# Fitting a minibinder to a calponin-homology domain

A surface that mixes oily side chains, charged groups and exposed backbone poses a chemical problem: a binder must cover the nonpolar parts without stranding polar atoms away from water. Here that surface belongs to a calponin-homology (CH) domain-containing protein from Euteleostomi, and its partner is an 87-residue minibinder.

Target sequence: RAALLTWFQEQTRGYRGVSVRDLTSSWKDGLALCALLHRYRPDLVDFQSLVRSRGEENLRLAFHVAEEEFGIPPLLTVEEMASVEEPDSLSMIMYLSQFHQLLKHSPPPAGSAAHPSPHQQKIIAHQKMMRK

Starting binder: MTKEEIKKYFRELAKNKNYSEELIDYAAELAVEEMELGETEEEKERALKRNSLLFEKVSQNLKPEDQKKVLEKMKKYIERKRRRRRQ

Here is the predicted structure of the unmutated complex.
Amino acid sequence: RAALLTWFQEQTRGYRGVSVRDLTSSWKDGLALCALLHRYRPDLVDFQSLVRSRGEENLRLAFHVAEEEFGIPPLLTVEEMASVEEPDSLSMIMYLSQFHQLLKHSPPPAGSAAHPSPHQQKIIAHQKMMRK
Amino acid sequence: MTKEEIKKYFRELAKNKNYSEELIDYAAELAVEEMELGETEEEKERALKRNSLLFEKVSQNLKPEDQKKVLEKMKKYIERKRRRRRQ
């Protein structure tokens, strides 16, 4: 989806080593996902310490933070991501859509959004979606 | 929520024509399975909300064959989670 791709390109802009060109292969080394998480929770990800050649470590960090702090479960394993040239597009699109749904209503924490906990924001957004 | 209430809830989430009763039941059973792994009520509530959100996106945006594929990925996630708790 072009609009989804554009949104992720905007959110990851300026992160060294990150060039989001699709919703599959660009995410394989874990840097794009870590950049997204860092943009919204810079306290949870030390982006500058990440190394592209350690893609499995990057993905384990990203999947862990996404699940524990953002409530978004991995639909792919780290091994699955690492072992294929192109990750499954359906799994990636559905996984990344959950981030878009959660975060499109929250501005990045550029000072003013720093205090609502990610857990609280996630619960509120999730509850709005589930019940009237 | 009871198991039957969860099934009814998932049926309400999937109010379009691109689903089957079998897929609704499958998605609801995945929610129950992950909830049973939860040690706290907060963990159980997160499991329900997570599964509901995913199923809603799946039912609204995917054809039935693709719906099954995504739900099978979630089943694999739950199985990996179950294995971790056994060890």

All structures and outcomes below are computed, and none has been confirmed by experiment. Each step mutates the best design so far and is compared with it.

## Binder helices 3 and 4

Q: If p.Leu48Phe were built, would it beat the starting design at binding the target?

A: Probably not; it is predicted to fall far short. Binder Leu48, in helix 3, has no steady contact with the target, yet with phenylalanine the complex cannot be modelled reliably. The contacts do not explain this, though the larger ring may disturb the binder's own packing.

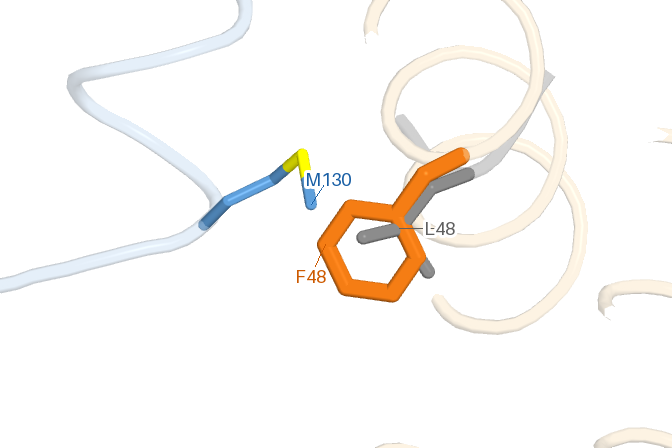
The p.Leu48Phe variant is laid onto the earlier pose near target Met130, with the old side chain gray, the new one orange and the target blue. Each close-up shows one of several predicted models, with close polar atoms joined by dashes; a bond that most other predictions lack is treated as absent in the text.

Q: Assume p.Arg50Tyr + p.Asp66Met is introduced. Is binding predicted to drop?

A: Yes, it is predicted to drop steeply. Binder Arg50 originally rests against target Pro73, and binder Asp66 against target Leu90; the variant has no dependable placement. Two charged side chains become uncharged and more hydrophobic together, so either could be responsible.

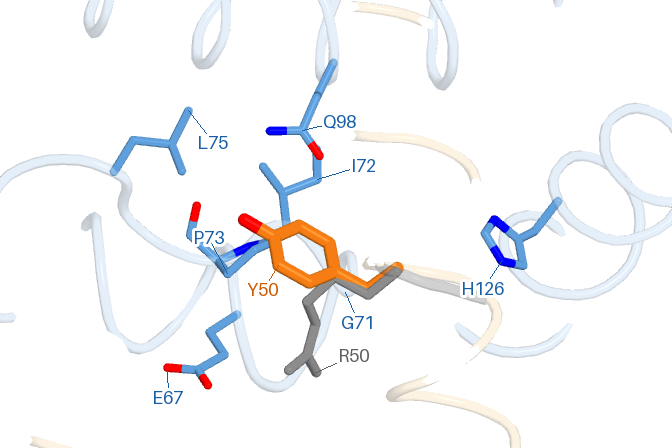
The p.Arg50Tyr mutation is overlaid on the earlier pose, with target residues including Gly71, Ile72 and Pro73.

Q: In which direction does p.Glu45Gln + p.Tyr77Val push binding?

A: Sharply downward in the prediction, leaving the binding geometry uncertain. Binder Glu45 has no steady target partner, whereas binder Tyr77 lies against target Glu67, Pro73 and Pro74 and hydrogen-bonds to Glu67. Valine has neither a ring to cover prolines nor a hydroxyl, making it the likelier cause, although it is not tested alone.

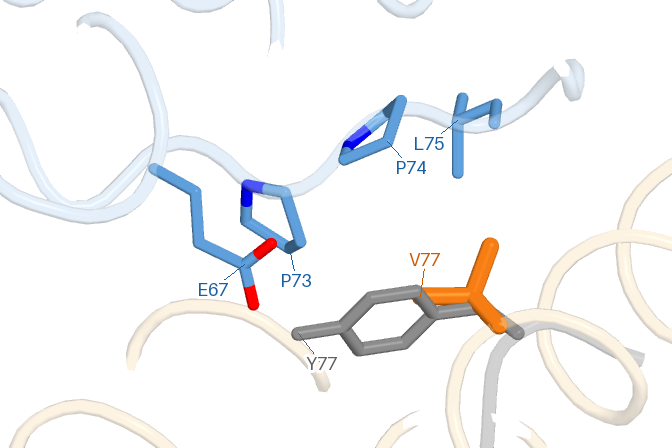
The p.Tyr77Val mutation is shown with target Glu67, Pro73, Pro74 and Leu75.

Q: Does p.Leu54Phe + p.Lys73Arg enhance affinity over the best design so far?

A: Yes, predicted affinity is greatly enhanced, and both mutations carry forward. Binder Phe54 keeps leucine's contacts with target Leu75 and Gln98 and also reaches Met94. Binder Arg73 keeps lysine's salt bridge to target Glu80, while adding packing and hydrogen bonds with Ser91 and Leu75, bonding to the latter's backbone.

Elsewhere, binder Val58 meets target Met94 and Gln98, and binder Arg80 hydrogen-bonds to the backbone of target Pro74. A broader nonpolar face and arginine's several hydrogen-bond donors may both help, but their shares cannot be separated.

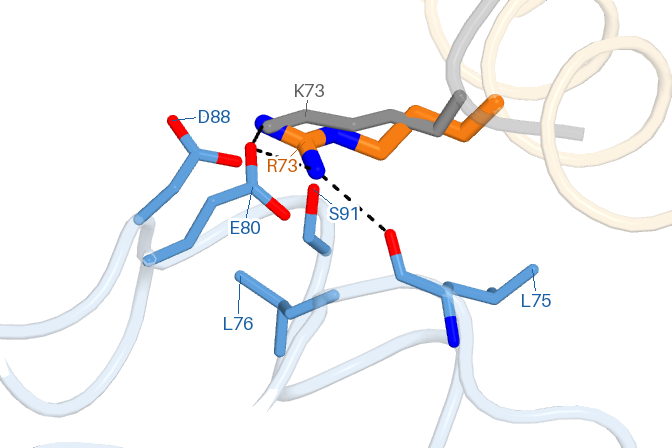
The p.Lys73Arg mutation is shown with target Leu75, Leu76, Glu80, Asp88 and Ser91.

Q: Should p.Phe54Trp + p.Tyr77Asp be adopted for the sake of affinity?

A: No; it is predicted to undermine binding badly, and no convincing complex emerges. Tryptophan may be too large for the space binder Phe54 fills among target Leu75, Met94 and Gln98. Aspartate removes the binder's Tyr77 ring and could repel target Glu67. Either might suffice.

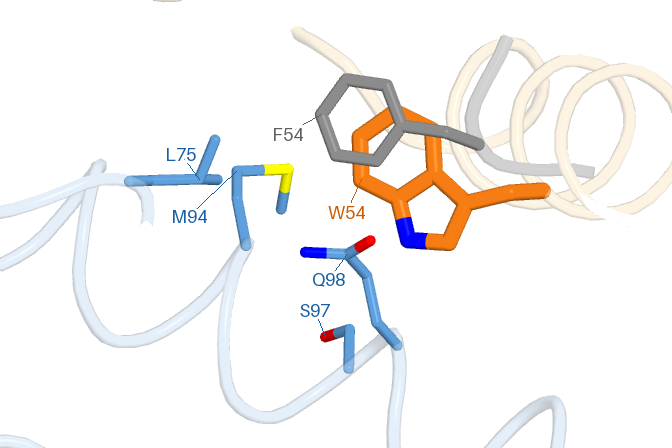
The p.Phe54Trp mutation is overlaid on the earlier pose beside target Leu75, Met94, Ser97 and Gln98.

Q: Is the effect of p.Phe54Arg + p.Met74Ser on affinity positive, negative or null?

A: Strongly negative, as computed, with the binder's placement unresolved. Binder Phe54 and Met74 both touch target Leu75 beforehand, and Met74 also covers target Pro73. A charged arginine and a small polar serine probably make poor partners for this oily patch.

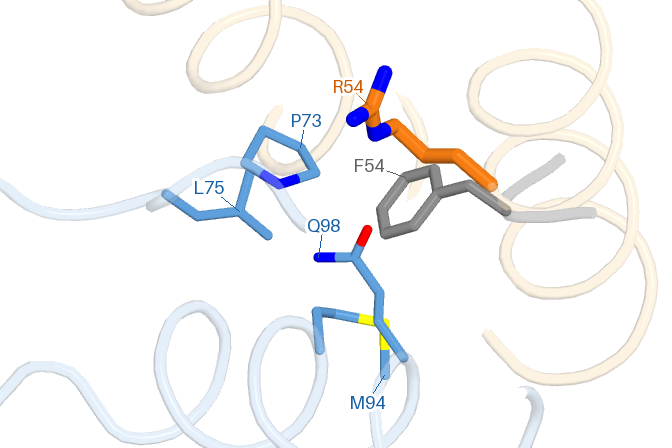
The p.Phe54Arg mutation is overlaid on the earlier pose beside target Pro73, Leu75, Met94 and Gln98.

Q: Would p.Ser59Trp + p.Asp66Val, once built, outbind the best design so far?

A: Probably not; it is expected to fall far short. Binder Ser59 only grazes target Met94, binder Asp66 leans on target Leu90, and the variant yields no trustworthy arrangement. Tryptophan's bulk or valine's weak preference for helices could be at fault. This is another setback involving binder Asp66, again with a second mutation present.

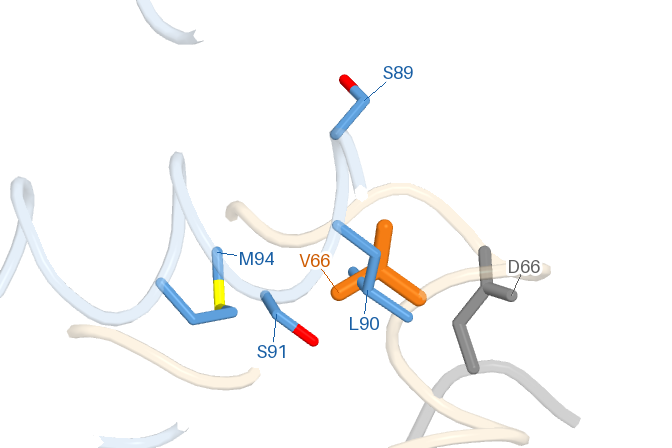
The p.Asp66Val mutation is overlaid on the earlier pose beside target Ser89, Leu90, Ser91 and Met94.

## Around target Met94

Q: Suppose p.Val58Ile + p.Met74Trp is introduced. Does predicted binding drop, rise or hold?

A: It is predicted to drop. Binder Val58 contacts target Met94, Gln98 and Gln101, but isoleucine merely brushes Met94. Binder Trp74 retains methionine's partners, target Pro73 and Leu75. Meanwhile binder Phe54 loses target Met94 and binder Tyr77 loses target Pro74, suggesting that the added bulk unseats neighbouring side chains.

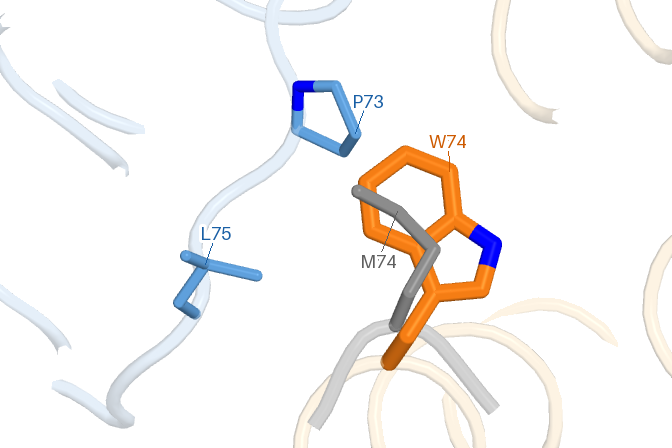
The p.Met74Trp mutation is shown with target Pro73 and Leu75.

Q: Which way does p.Lys57Thr move binding?

A: Upward, by prediction, and the mutation carries forward. Binder Lys57 touches target Gln101, whereas threonine sits against target Met94, Ser97 and Gln98. Its short, branched side chain may let helix 3 settle differently: binder Arg46 gains a salt bridge to target Glu68, and binder Arg50 and Leu53 meet target Gly71 and Ile72, respectively. In exchange, binder Phe54 and Val58 release target Gln98, and binder Met74 releases target Leu75.

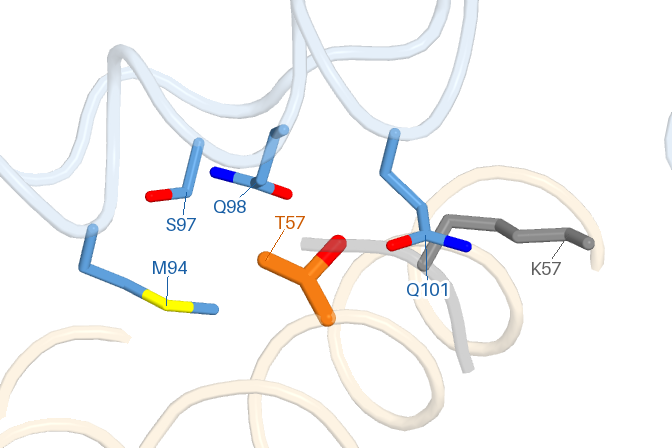
The p.Lys57Thr mutation is shown with target Met94, Ser97, Gln98 and Gln101, the old binder laid onto the new pose.

Q: Does p.Glu36Ala + p.Leu62Ile show greater affinity than the best design so far?

A: Yes, modelled affinity improves, and both mutations are kept. Binder position 36 has no steady target contact in either form. In the binder's loop, Leu62 at this stage touches target Met94, while isoleucine spans both Leu90 and Met94. Binder Lys49 also gains target Met129 and Met130, and binder Asn61 gains target Ser97. Better nonpolar fit at the loop is plausible, but neither mutation is isolated.

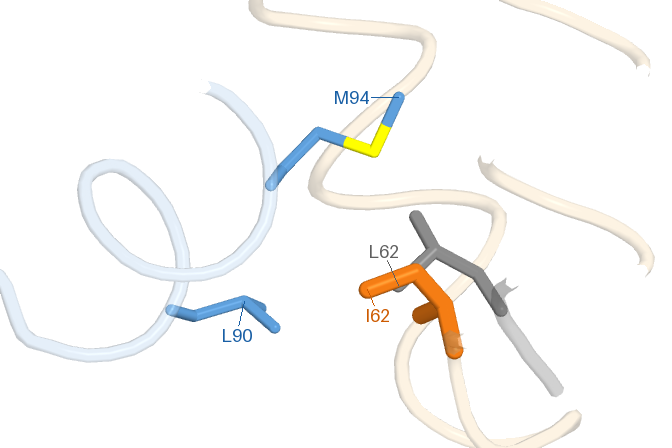
The p.Leu62Ile mutation is shown with target Leu90 and Met94.

Q: Does p.Glu56Ile + p.Val70Ile belong in a design being refined for affinity?

A: It is optional; predicted binding seems unaffected, and the pair is left out. Binder position 56 still touches target Gln101, and position 70 still covers target Leu90 and Met94. Gains elsewhere include a salt bridge from binder Lys69 to target Asp88, while binder Lys49 loses target Met129 and Met130. Contacts shift without evident net benefit.

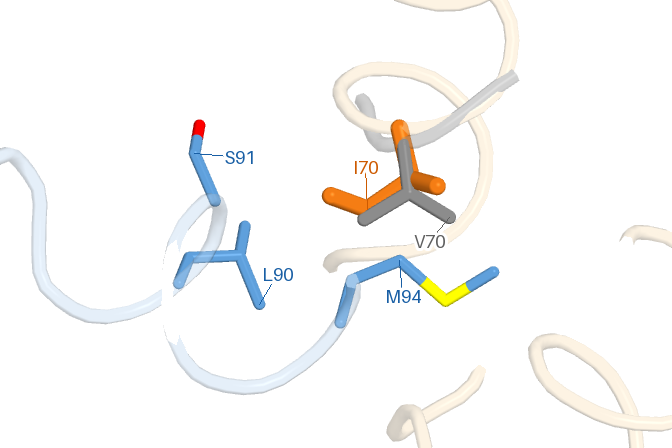
The p.Val70Ile mutation is shown with target Leu90, Ser91 and Met94.

## Along the target helix from Leu90 to Gln101

Q: Is the effect of p.Gln60His on affinity positive, negative or null?

A: Essentially null in the prediction, so binder Gln60 stays. Both side chains only skim target Gln101, which probably leaves their chemistry little to act on. Binder Lys49 again parts from target Met129 and Met130 without apparent cost.

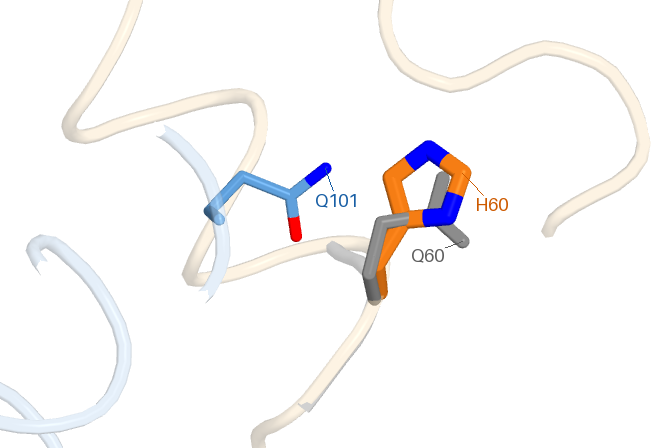
The p.Gln60His mutation is shown with target Gln101.

Q: Assuming p.Asn61Tyr were built, would it bind better than the best design so far?

A: Probably not; they are predicted to be about even, and asparagine stays. Binder Asn61 touches target Ser97 and hydrogen-bonds to Gln101. Tyrosine contacts target Ser97, His100 and Gln101, hydrogen-bonding to His100 and the Gln101 backbone. The richer contacts bring no clear gain, perhaps because they only repay the cost of displacing water.

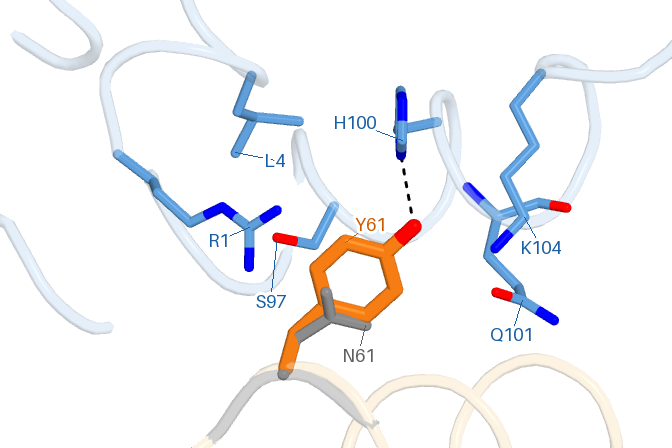
The p.Asn61Tyr mutation is shown with target residues including Ser97, His100 and Gln101.

Q: With p.Thr57Ala introduced, is binding predicted to drop?

A: Yes, it is predicted to weaken, so threonine stays. Binder Ala57 still touches target Ser97 and Gln98 but no longer reaches Met94. Binder Leu53 gains target Gln98, while binder Lys49 loses target Met129. Taken with the earlier lysine, this suggests a site suited to a compact side chain that still extends to target Met94.

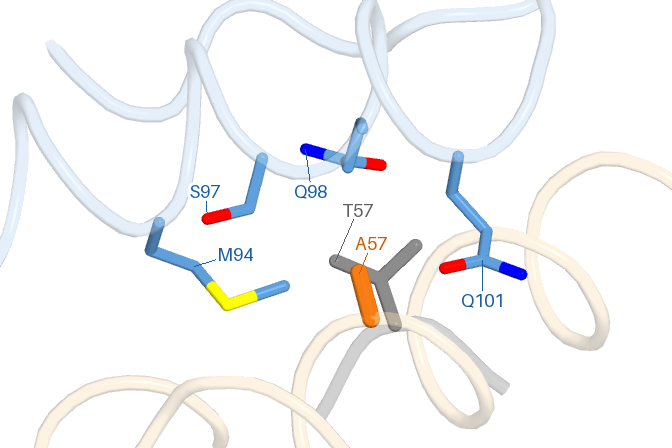
The p.Thr57Ala mutation is shown with target Met94, Ser97, Gln98 and Gln101.

Q: In which direction does p.Glu56Gln push binding?

A: Nowhere much; computed binding stays put, and the mutation is not kept. Binder position 56 touches target Gln101 either way, while binder Lys49 loses target Met129 and Met130. As the isoleucine variant also suggests, the negative charge here seems dispensable.

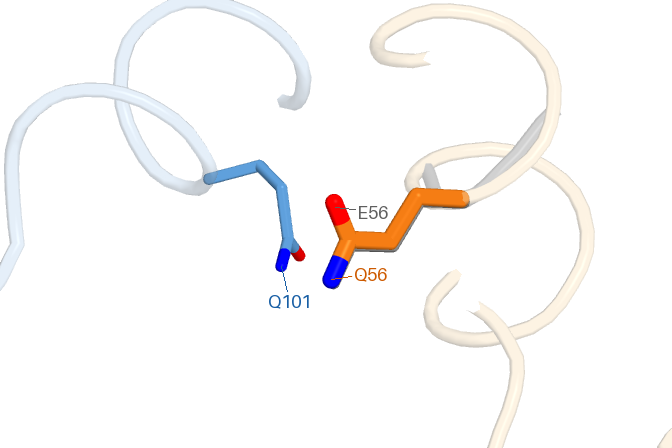
The p.Glu56Gln mutation is shown with target Gln101.

Q: Does p.Lys8Ala + p.Val70Ile enhance affinity?

A: No, predicted affinity is comparable, and neither mutation is retained. Binder position 8, in helix 1, has no steady target contact before or after. Binder Ile70 covers target Leu90 and Met94 just as valine does, so its extra carbon appears tolerated but unneeded. Binder Lys49 again loses target Met129 and Met130.

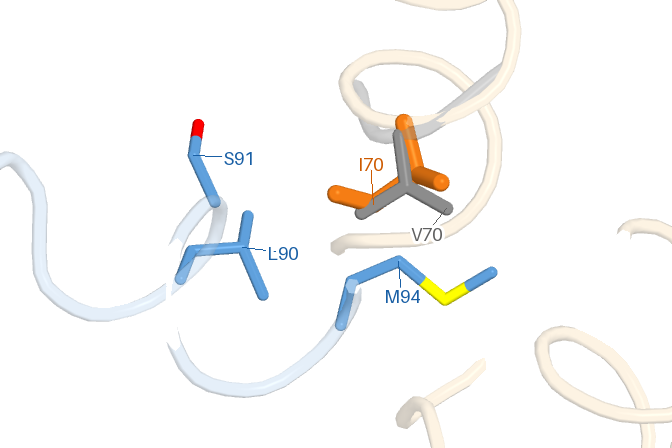
The p.Val70Ile mutation appears beside target Leu90, Ser91 and Met94.

Q: Should p.Arg50Gln + p.Thr57Ala be taken up to improve affinity?

A: No; it is predicted to undermine binding severely. Binder Ala57 again misses target Met94, and binder Lys49 loses target Met129 and Met130. Binder Gln50 keeps arginine's contact with target Gly71, adds a hydrogen bond to that backbone and reaches target Pro73.

The setback nevertheless exceeds that of p.Thr57Ala alone, implying that replacing binder Arg50 costs something in this setting. Its contacts do not explain why; lost attraction to the acidic target Glu67 and Glu68 is one possibility.

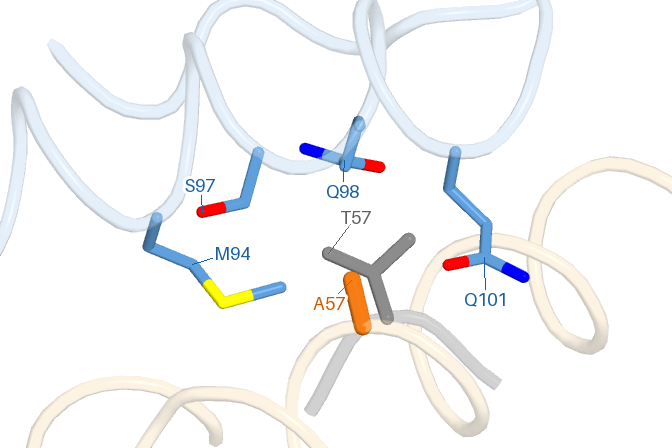
The p.Thr57Ala mutation appears beside target Met94, Ser97, Gln98 and Gln101.

Q: Does p.Ile62Leu have a positive, negative or null effect on affinity?

A: About null, as modelled, so isoleucine stays. Binder Leu62 now covers target Leu90 and Met94 as isoleucine does, although binder Lys49 loses target Met129 and Met130 and binder Asn61 loses target Ser97. This reversal cautions against crediting isoleucine alone for the gain from p.Glu36Ala + p.Leu62Ile.

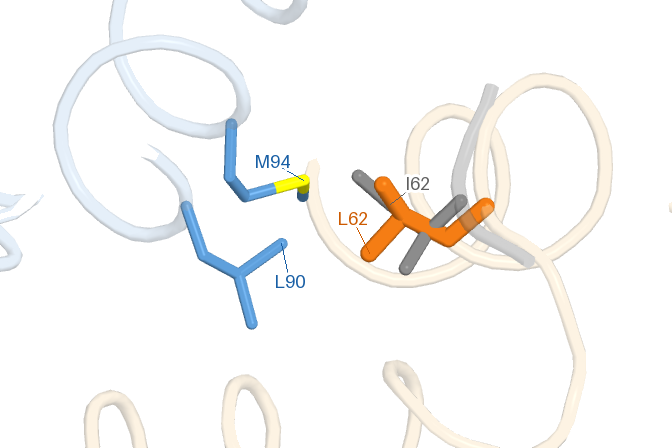
The p.Ile62Leu mutation is shown with target Leu90 and Met94.

## The whole interface

The best design overall carries p.Glu36Ala + p.Leu54Phe + p.Lys57Thr + p.Leu62Ile + p.Lys73Arg. It is predicted to bind far better than the start, with a confidently modelled interface.

Final binder: MTKEEIKKYFRELAKNKNYSEELIDYAAELAVEEMALGETEEEKERALKRNSLFFETVSQNIKPEDQKKVLERMKKYIERKRRRRRQ

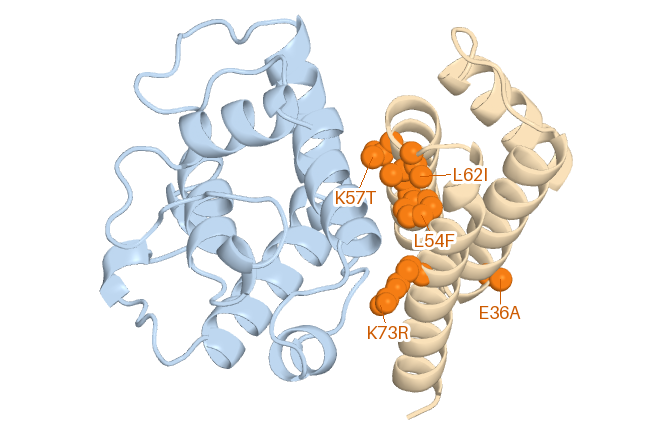
The final complex shows the target in pale blue and the binder in pale orange, with side chains that differ from the start as orange spheres.

The predictions favor nonpolar cover for target Pro73, Leu75, Leu90 and Met94. The binder supplies it through Phe54, Val58 and Met74, with isoleucine or leucine at 62 and valine or isoleucine at 70. Binder Thr57 has the clearest individual support, outperforming both long lysine and tiny alanine.

Around that patch, the favored design pairs polar groups: binder Arg73 with target Glu80, Ser91 and the Leu75 backbone, binder Arg46 with target Glu68, and binder Tyr77 and Arg84 with target Glu67. The tyrosine ring also covers target Pro73 and Pro74. Binder positions 56, 60 and 61 tolerate the replacements tried without benefiting.

The predictions argue against phenylalanine at binder position 48. With less certainty, because the mutations come in pairs, they also discourage replacing binder Arg50, Asp66 or Tyr77, putting tryptophan at 54, 59 or 74, and placing charged or small polar side chains at 54 and 74, where the target offers mainly nonpolar surface.